# Pairing a minibinder with a strand of an ApeA N-terminal domain-containing protein

An exposed β-strand poses a chemical problem: its backbone offers hydrogen bonds, but a partner can use them only if its own side chains fit the mix of greasy and charged groups alongside. Here the strand belongs to an ApeA N-terminal domain-containing protein from Eubacteriales, and the partner is a 67-residue minibinder.

Target sequence: MFKTIKIESNLELPYNLIDIRDGEKRFMFSFKCFDDNQSEYSIQAGGVTGKFEVTYKCSGIDSKFECDITIGNLYYFYIELENVYECLPGIEPVAVLKNYGETLNRTNMTFTFDKLGHCNVSGCFKNASDGYNSGIIFELQIDMSYIYDILTSLERFFDELKRIQGHSKFY

Starting binder: MKMKLVVVEFPLKNGGTVSVVALKKNDEEEPDMIVEYEGDDEDLEDLISDEELEAMFEEAYEEGKNF

Backbone model:
């Protein structure tokens, strides 16, 4: 006999994880849903694949498209970013978002910190909807107030997944 | 819209669990369906019948759609 459990999350979809600005440059990154092509992969490949909306705006560019990232690799980025934020001169000053094990560089975003707490964000996101034939490359600068906001959003996201995960595993 | 899930769990005789998850994103789209198996390295087909798994899928789908 199987057991049926219903759960309503407090997260609004699409859920904004990152919304950063440096002058006229703006980068936004939101969780949309889980990929429905999952079959037998979740433990080995960084968990369930999520679908995310990427928005990047600057002079001459106004883009919005979808990319795929495993929830486990997003979790690794969250842990790296948290470690930098909590332990800043005593730890490596880098946090990286990418799909580990992937031979093509379709998603890569790196947060690099200096000793004064300034953060360089460099990213490459390719458009999943067109077979990765288009995308954006960007670089911008933010301060630690943005890092706190990002960590708050990521913490809430993963706390909600942990609350649910007692009934299902996502990463 | 708030994320809603229906989780249908079936404990397996090897001590593992199979779950069918329906994620409802809005009232207009079909729920996203995820099947997960956590257990020993035994083949799932030896631990649960196709009919039982299909019943789990149908339960998750209908409850997710109506949630």

The binder's N-terminal segment and first strand pair with the target's backbone between Lys3 and Leu13, while its other strands and a helix touch the surfaces on either side. All structures and binding outcomes here are computed, not measured. Each mutant is made from the running best and compared with it.

## M3G

Q: If M3G were adopted, would it be worth keeping for predicted binding?

A: No, predicted binding declines. Binder Met3, in the N-terminal loop, pairs its backbone with target Ser9 and Leu11 and rests against Ser9 and Leu13. The mutant cannot be placed reliably on the target. Glycine may both remove packing and loosen the loop.

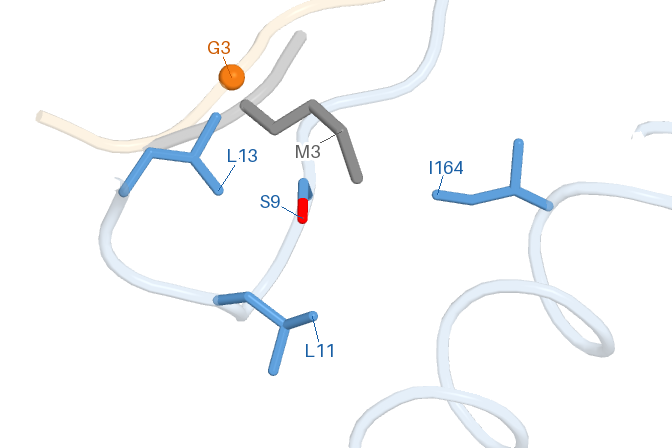
M3G, with the old residue in gray, the new in orange, and target Ser9, Leu11 and Leu13 in blue. Here and below, any dashes link polar atoms that lie close in one sampled model; some don't hold up in repeat predictions, and the text doesn't count them.

## E59K

Q: Is E59K predicted to bind more poorly than the running best, as my colleague thinks?

A: No, computed binding is comparable. Glu59, on the binder's helix, touches target Phe2 and hydrogen-bonds to Thr4. Lysine only leans on Thr4, and binder Leu5 and Val8 lose some packing. The hydrogen bond seems dispensable, and the starting design stays.

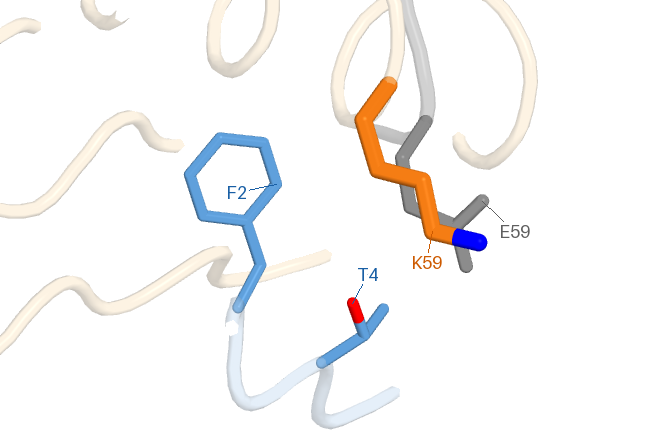
E59K beside target Phe2 and Thr4.

## L23M and E36D

Q: Do L23M and E36D push predicted affinity up or down?

A: Up, and this mutant becomes the running best. On the binder's second strand, Leu23 touches target Phe34, whereas the longer, flexible methionine also reaches Leu13, Phe31 and Cys33. On the third strand, Asp36 keeps the hydrogen bond to target Lys169's backbone but loses the one to Ser168. Broader hydrophobic contact may explain the gain, though neither mutation is tested alone.

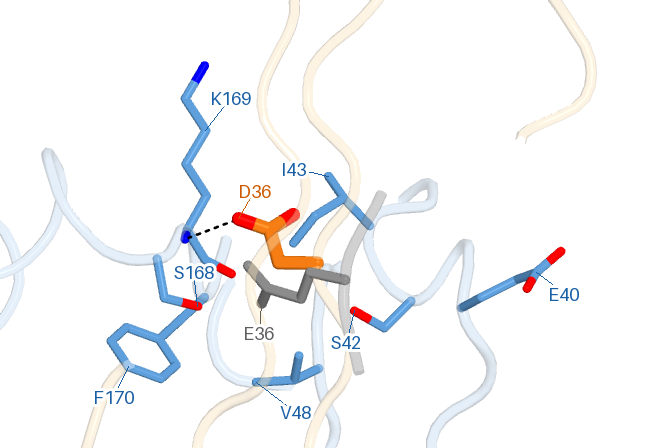
E36D near target Ser168, Lys169 and Phe170.

## V8W

Q: Would the V8W mutant be expected to bind less well than the running best?

A: Yes, far less well in the prediction. Val8, on the binder's first strand, sits against target Phe2 and Thr4. With tryptophan, no dependable complex emerges. Compact, β-branched valine suits a strand, and a large ring probably fits poorly here.

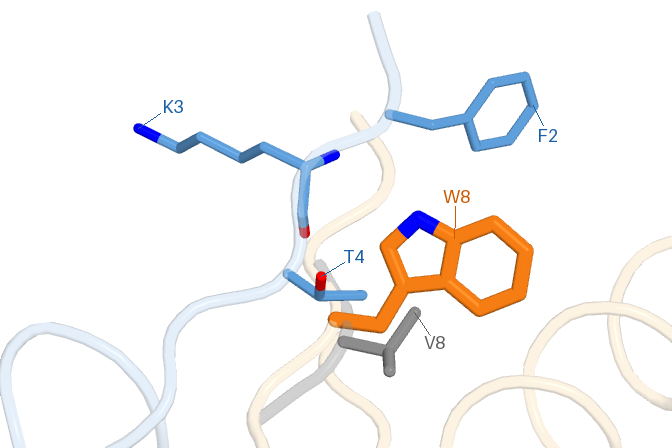
V8W beside target Phe2, Lys3 and Thr4.

## V8D and M23I

Q: What happens to modelled binding with V8D and M23I?

A: It is predicted to fall sharply. Binder Val8 contacts target Phe2 and Thr4, and binder Met23 covers the patch around target Phe34, but the mutant's placement is uncertain. A charge against an aromatic ring could be costly, as could isoleucine's shorter reach.

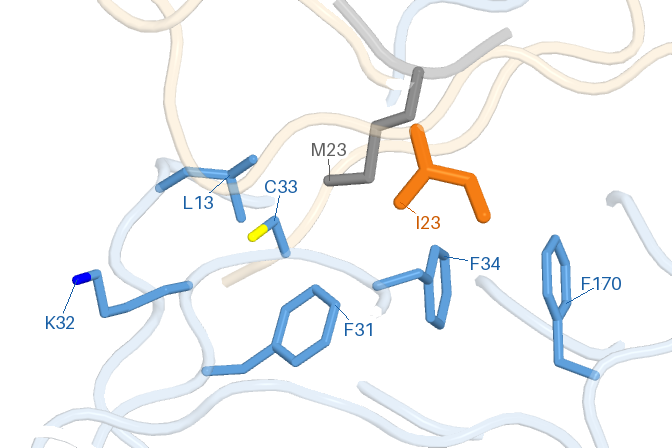
M23I, laid onto the earlier design's pose, near target Leu13, Phe31, Cys33 and Phe34.

## D43L

Q: Would D43L be worth keeping for predicted binding?

A: Not especially; computed binding barely changes. Neither aspartate nor leucine makes lasting contact with the target from this binder loop, so the added hydrophobic surface probably goes unused. It is not carried forward.

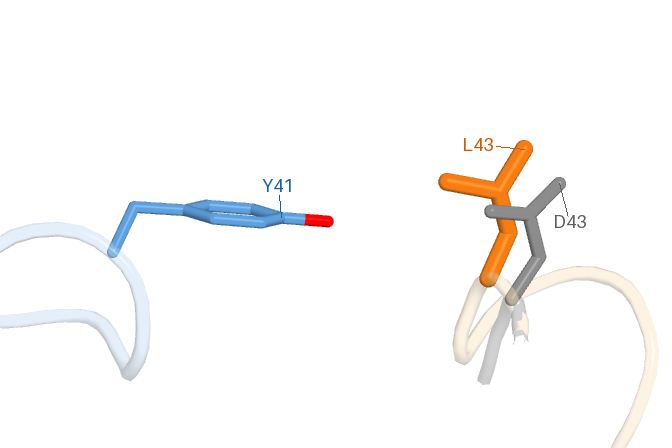
D43L shown with target Tyr41.

## D36W and F67D

Q: My colleague expects D36W with F67D to weaken binding. Does the prediction agree?

A: Yes, predicted binding is weaker. Binder Trp36 trades the hydrogen bond to target Lys169 for contact with Ile43, Val48 and Phe170. At the binder's C-terminus, Phe67 lies across target Lys6, Ile7 and Glu8, while aspartate only grazes Lys6. Either loss could outweigh the new packing.

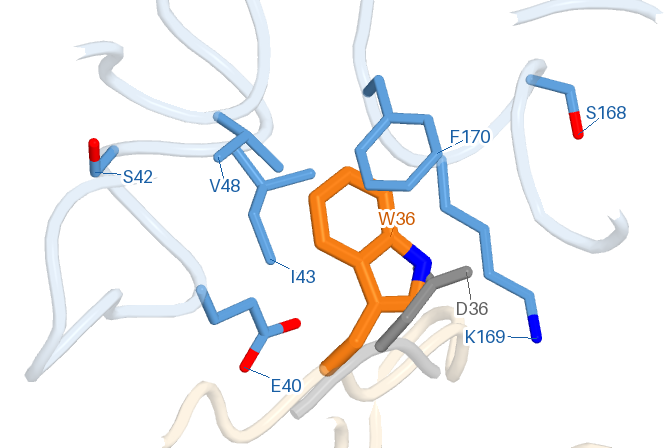
D36W among target Ile43, Val48, Lys169 and Phe170.

## M3F and L5V

Q: Which way do M3F and L5V move computed affinity?

A: Down. Binder Phe3 gains contact with target Ile164 but loses the backbone bond to Leu11. Binder Val5, like leucine, pairs with target Ile7 and touches Ile164. Elsewhere, the salt bridge from binder Glu38 to target Lys169 disappears. The lost polar bonds may matter more than the added packing.

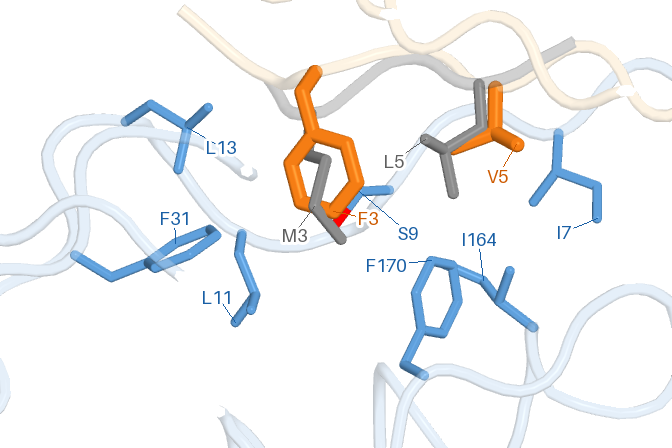
M3F and L5V near target Ile7, Ser9, Leu11 and Ile164.

## M1L and L5Y

Q: Would the mutant with M1L and L5Y be expected to bind less well?

A: Yes, predicted binding is much poorer. Binder Met1 pairs its backbone with target Leu13, while binder Leu5 pairs with target Ile7 and meets Ile164. The mutant finds no convincing position. Tyrosine may crowd this hydrophobic spot, but M1L could contribute.

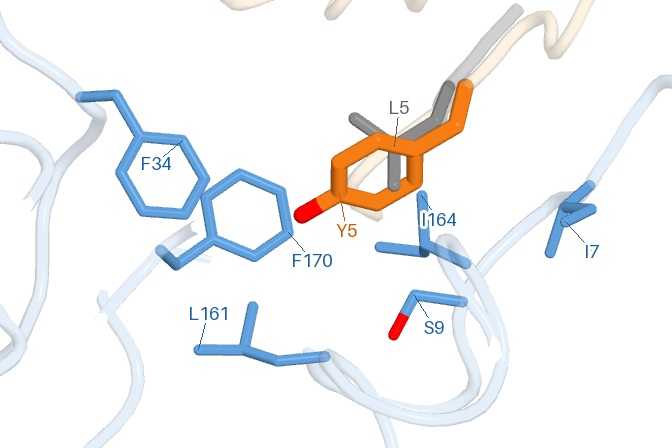
L5Y among target Ile7, Phe34, Ile164 and Phe170.

## K2D and F67H

Q: What do K2D and F67H do to modelled binding?

A: It is predicted to drop steeply. Binder Lys2 and Phe67 both touch target Glu8, and Phe67 also covers target Lys6 and Ile7. Aspartate might repel Glu8, and histidine is less hydrophobic than phenylalanine, but the mutant's structure is too uncertain to confirm either idea.

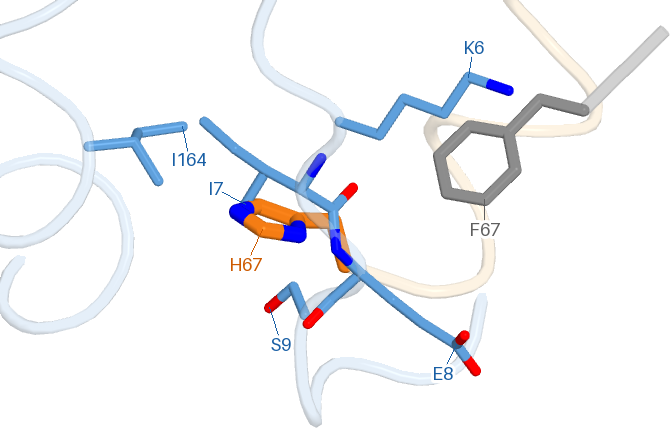
F67H, laid onto the earlier design's pose, beside target Lys6, Ile7 and Glu8.

## V8R and V35R

Q: If V8R and V35R were adopted, would predicted binding justify keeping them?

A: No, predicted binding declines. Binder Arg8 still touches target Phe2 and Thr4 and adds a hydrogen bond to Thr4, while binder Glu59 loses its own. Binder Val35 only brushes target Glu40, and arginine there finds no stable partner. The new bond seems merely to replace an old one.

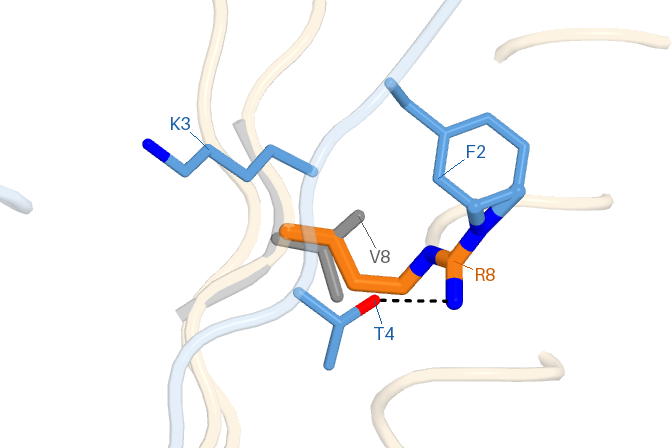
V8R beside target Phe2, Lys3 and Thr4.

## E9W and L44F

Q: Is it true that E9W with L44F is predicted to bind more poorly?

A: Yes, far more poorly. Binder Glu9 pairs its backbone with target Lys3, and the binder's loop residue Leu44 touches target Tyr41. No trustworthy arrangement emerges for the mutant, so the contacts cannot show which larger ring is responsible.

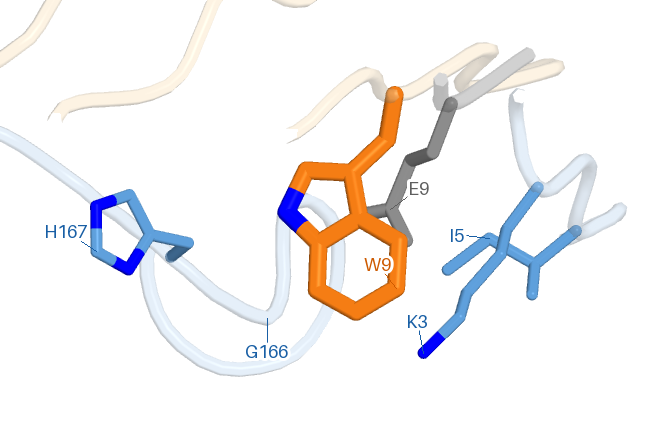
E9W near target Lys3, Ile5 and His167.

## K25Y and D36E

Q: Do K25Y and D36E send predicted affinity up or down?

A: Up, giving a new running best. The binder's loop residue Lys25 has no consistent partner, whereas tyrosine settles against target Leu13, Cys33 and Phe34 and hydrogen-bonds to Phe34's backbone. The restored binder Glu36 bonds to target Ser168 instead of Lys169. A ring with a hydroxyl seems suited to a greasy patch with exposed backbone, but the credit belongs to the pair.

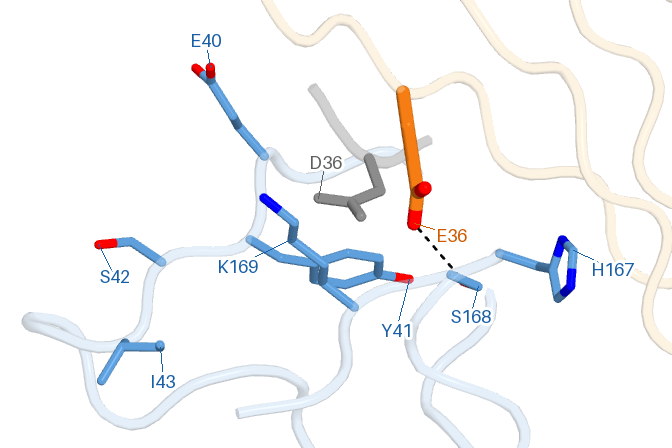
D36E near target His167, Ser168 and Lys169.

## V8F

Q: Is the V8F mutant expected to bind less well than the running best?

A: Yes, the predicted loss is large. Binder Phe8 touches target Phe2 and Thr4 as valine does, yet binder Lys2, Met23 and Glu36 lose packing elsewhere. The ring may nudge the paired strands out of their preferred fit.

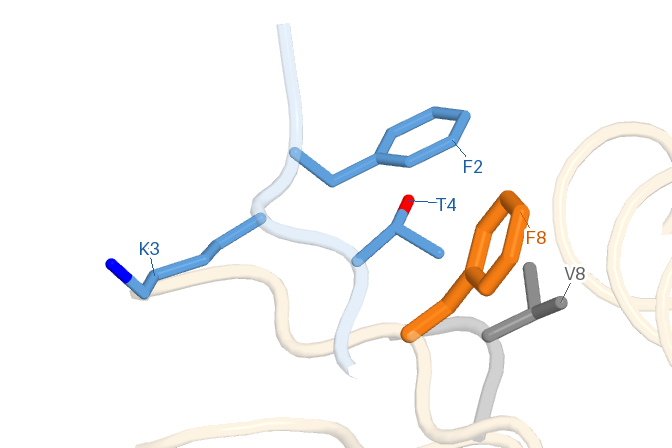
V8F beside target Phe2, Lys3 and Thr4.

## V8L and E38R

Q: What happens to computed binding with V8L and E38R?

A: It is predicted to go down. Binder Leu8 keeps contact with target Phe2 and Thr4. On the third strand, Glu38 forms a salt bridge with target Lys169, whereas arginine only skims that loop. Charge reversal is a plausible cause, though leucine's extra bulk may also count.

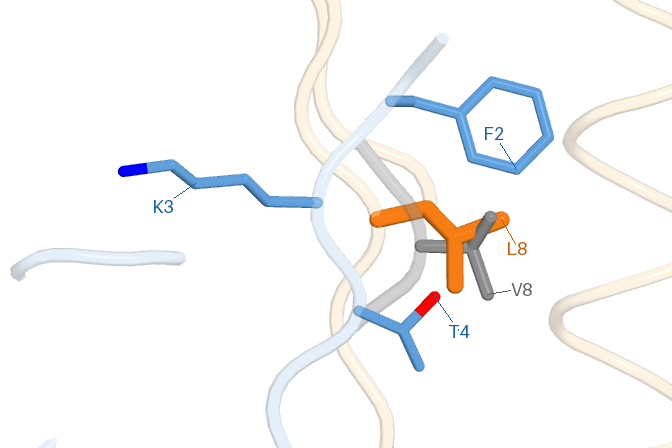
V8L beside target Phe2, Lys3 and Thr4.

## D32Y

Q: Would D32Y be worth adopting for predicted binding?

A: No, modelled binding declines. Asp32, on the binder's third strand, lies against the like-charged target Asp36. Tyrosine removes that pairing and hydrogen-bonds to the backbone of target Asp35 and Asp36. These local changes do not explain the result; packing lost by binder Lys2, Met23 and Glu36 might.

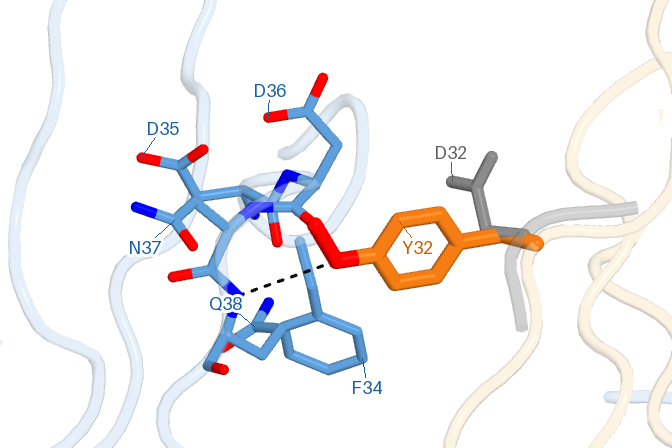
D32Y near target Phe34, Asp35 and Asp36.

## M23R

Q: My colleague expects M23R to bind more poorly than the running best. Is that the prediction?

A: No, it is predicted to bind more strongly, and it is kept. Binder Met23 now touches target Phe34 and Phe170, while arginine retains only Phe34. The contacts do not explain the gain, although attraction to nearby target Asp36 is possible.

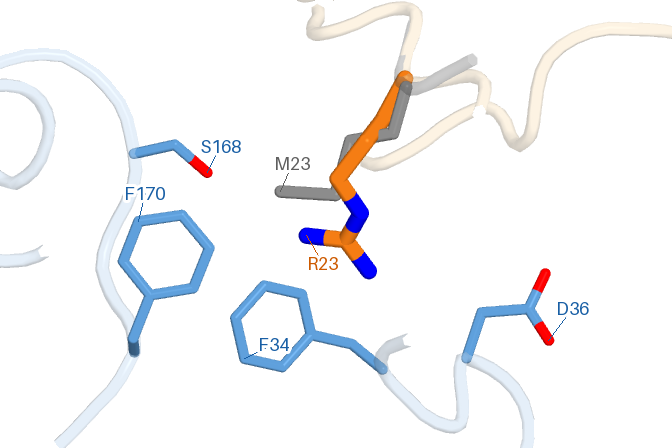
M23R among target Phe34, Asp36, Ser168 and Phe170.

## The overall best design

The best design differs from the start by L23R and K25Y, with Glu36 restored, and its predicted binding is far better.

Final binder: MKMKLVVVEFPLKNGGTVSVVARKYNDEEEPDMIVEYEGDDEDLEDLISDEELEAMFEEAYEEGKNF

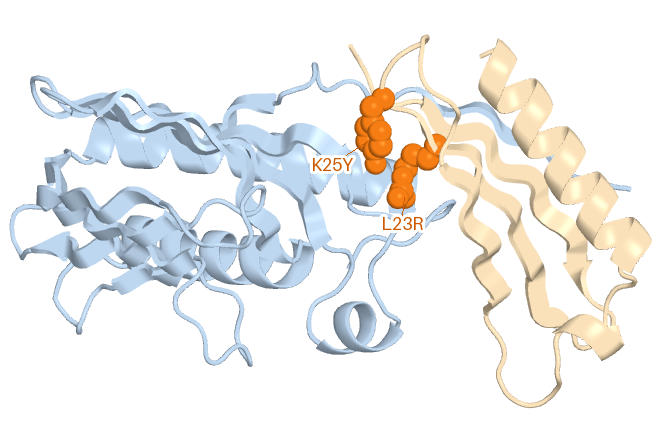
The final complex, with the target pale blue, the binder pale orange, and binder Arg23 and Tyr25 as orange spheres.

## What this target wants from a binder

The predictions favor a long backbone pairing, with binder Met1, Met3, Leu5, Val7 and Glu9 bonded to target Leu13, Ser9, Ile7, Ile5 and Lys3. Binder Val8, Phe10, Ala55 and Met56 surround target Phe2, and compact valine is preferred at position 8.

Near target Phe34, they favor arginine at binder position 23 and tyrosine at 25, the latter tested together with Glu36. In the best model, binder Glu36 and Glu38 engage target Ser168 and Lys169, while binder Glu63 and Phe67 meet target Lys6 with an opposite charge and an aromatic face.

The predictions argue against aromatic rings at binder position 8, glycine at 3 and tyrosine at 32. On the weaker evidence of paired mutations, they also discourage charge at 8, a positive residue at 38, polar replacements for Phe67, and bulky rings at 5 or 9.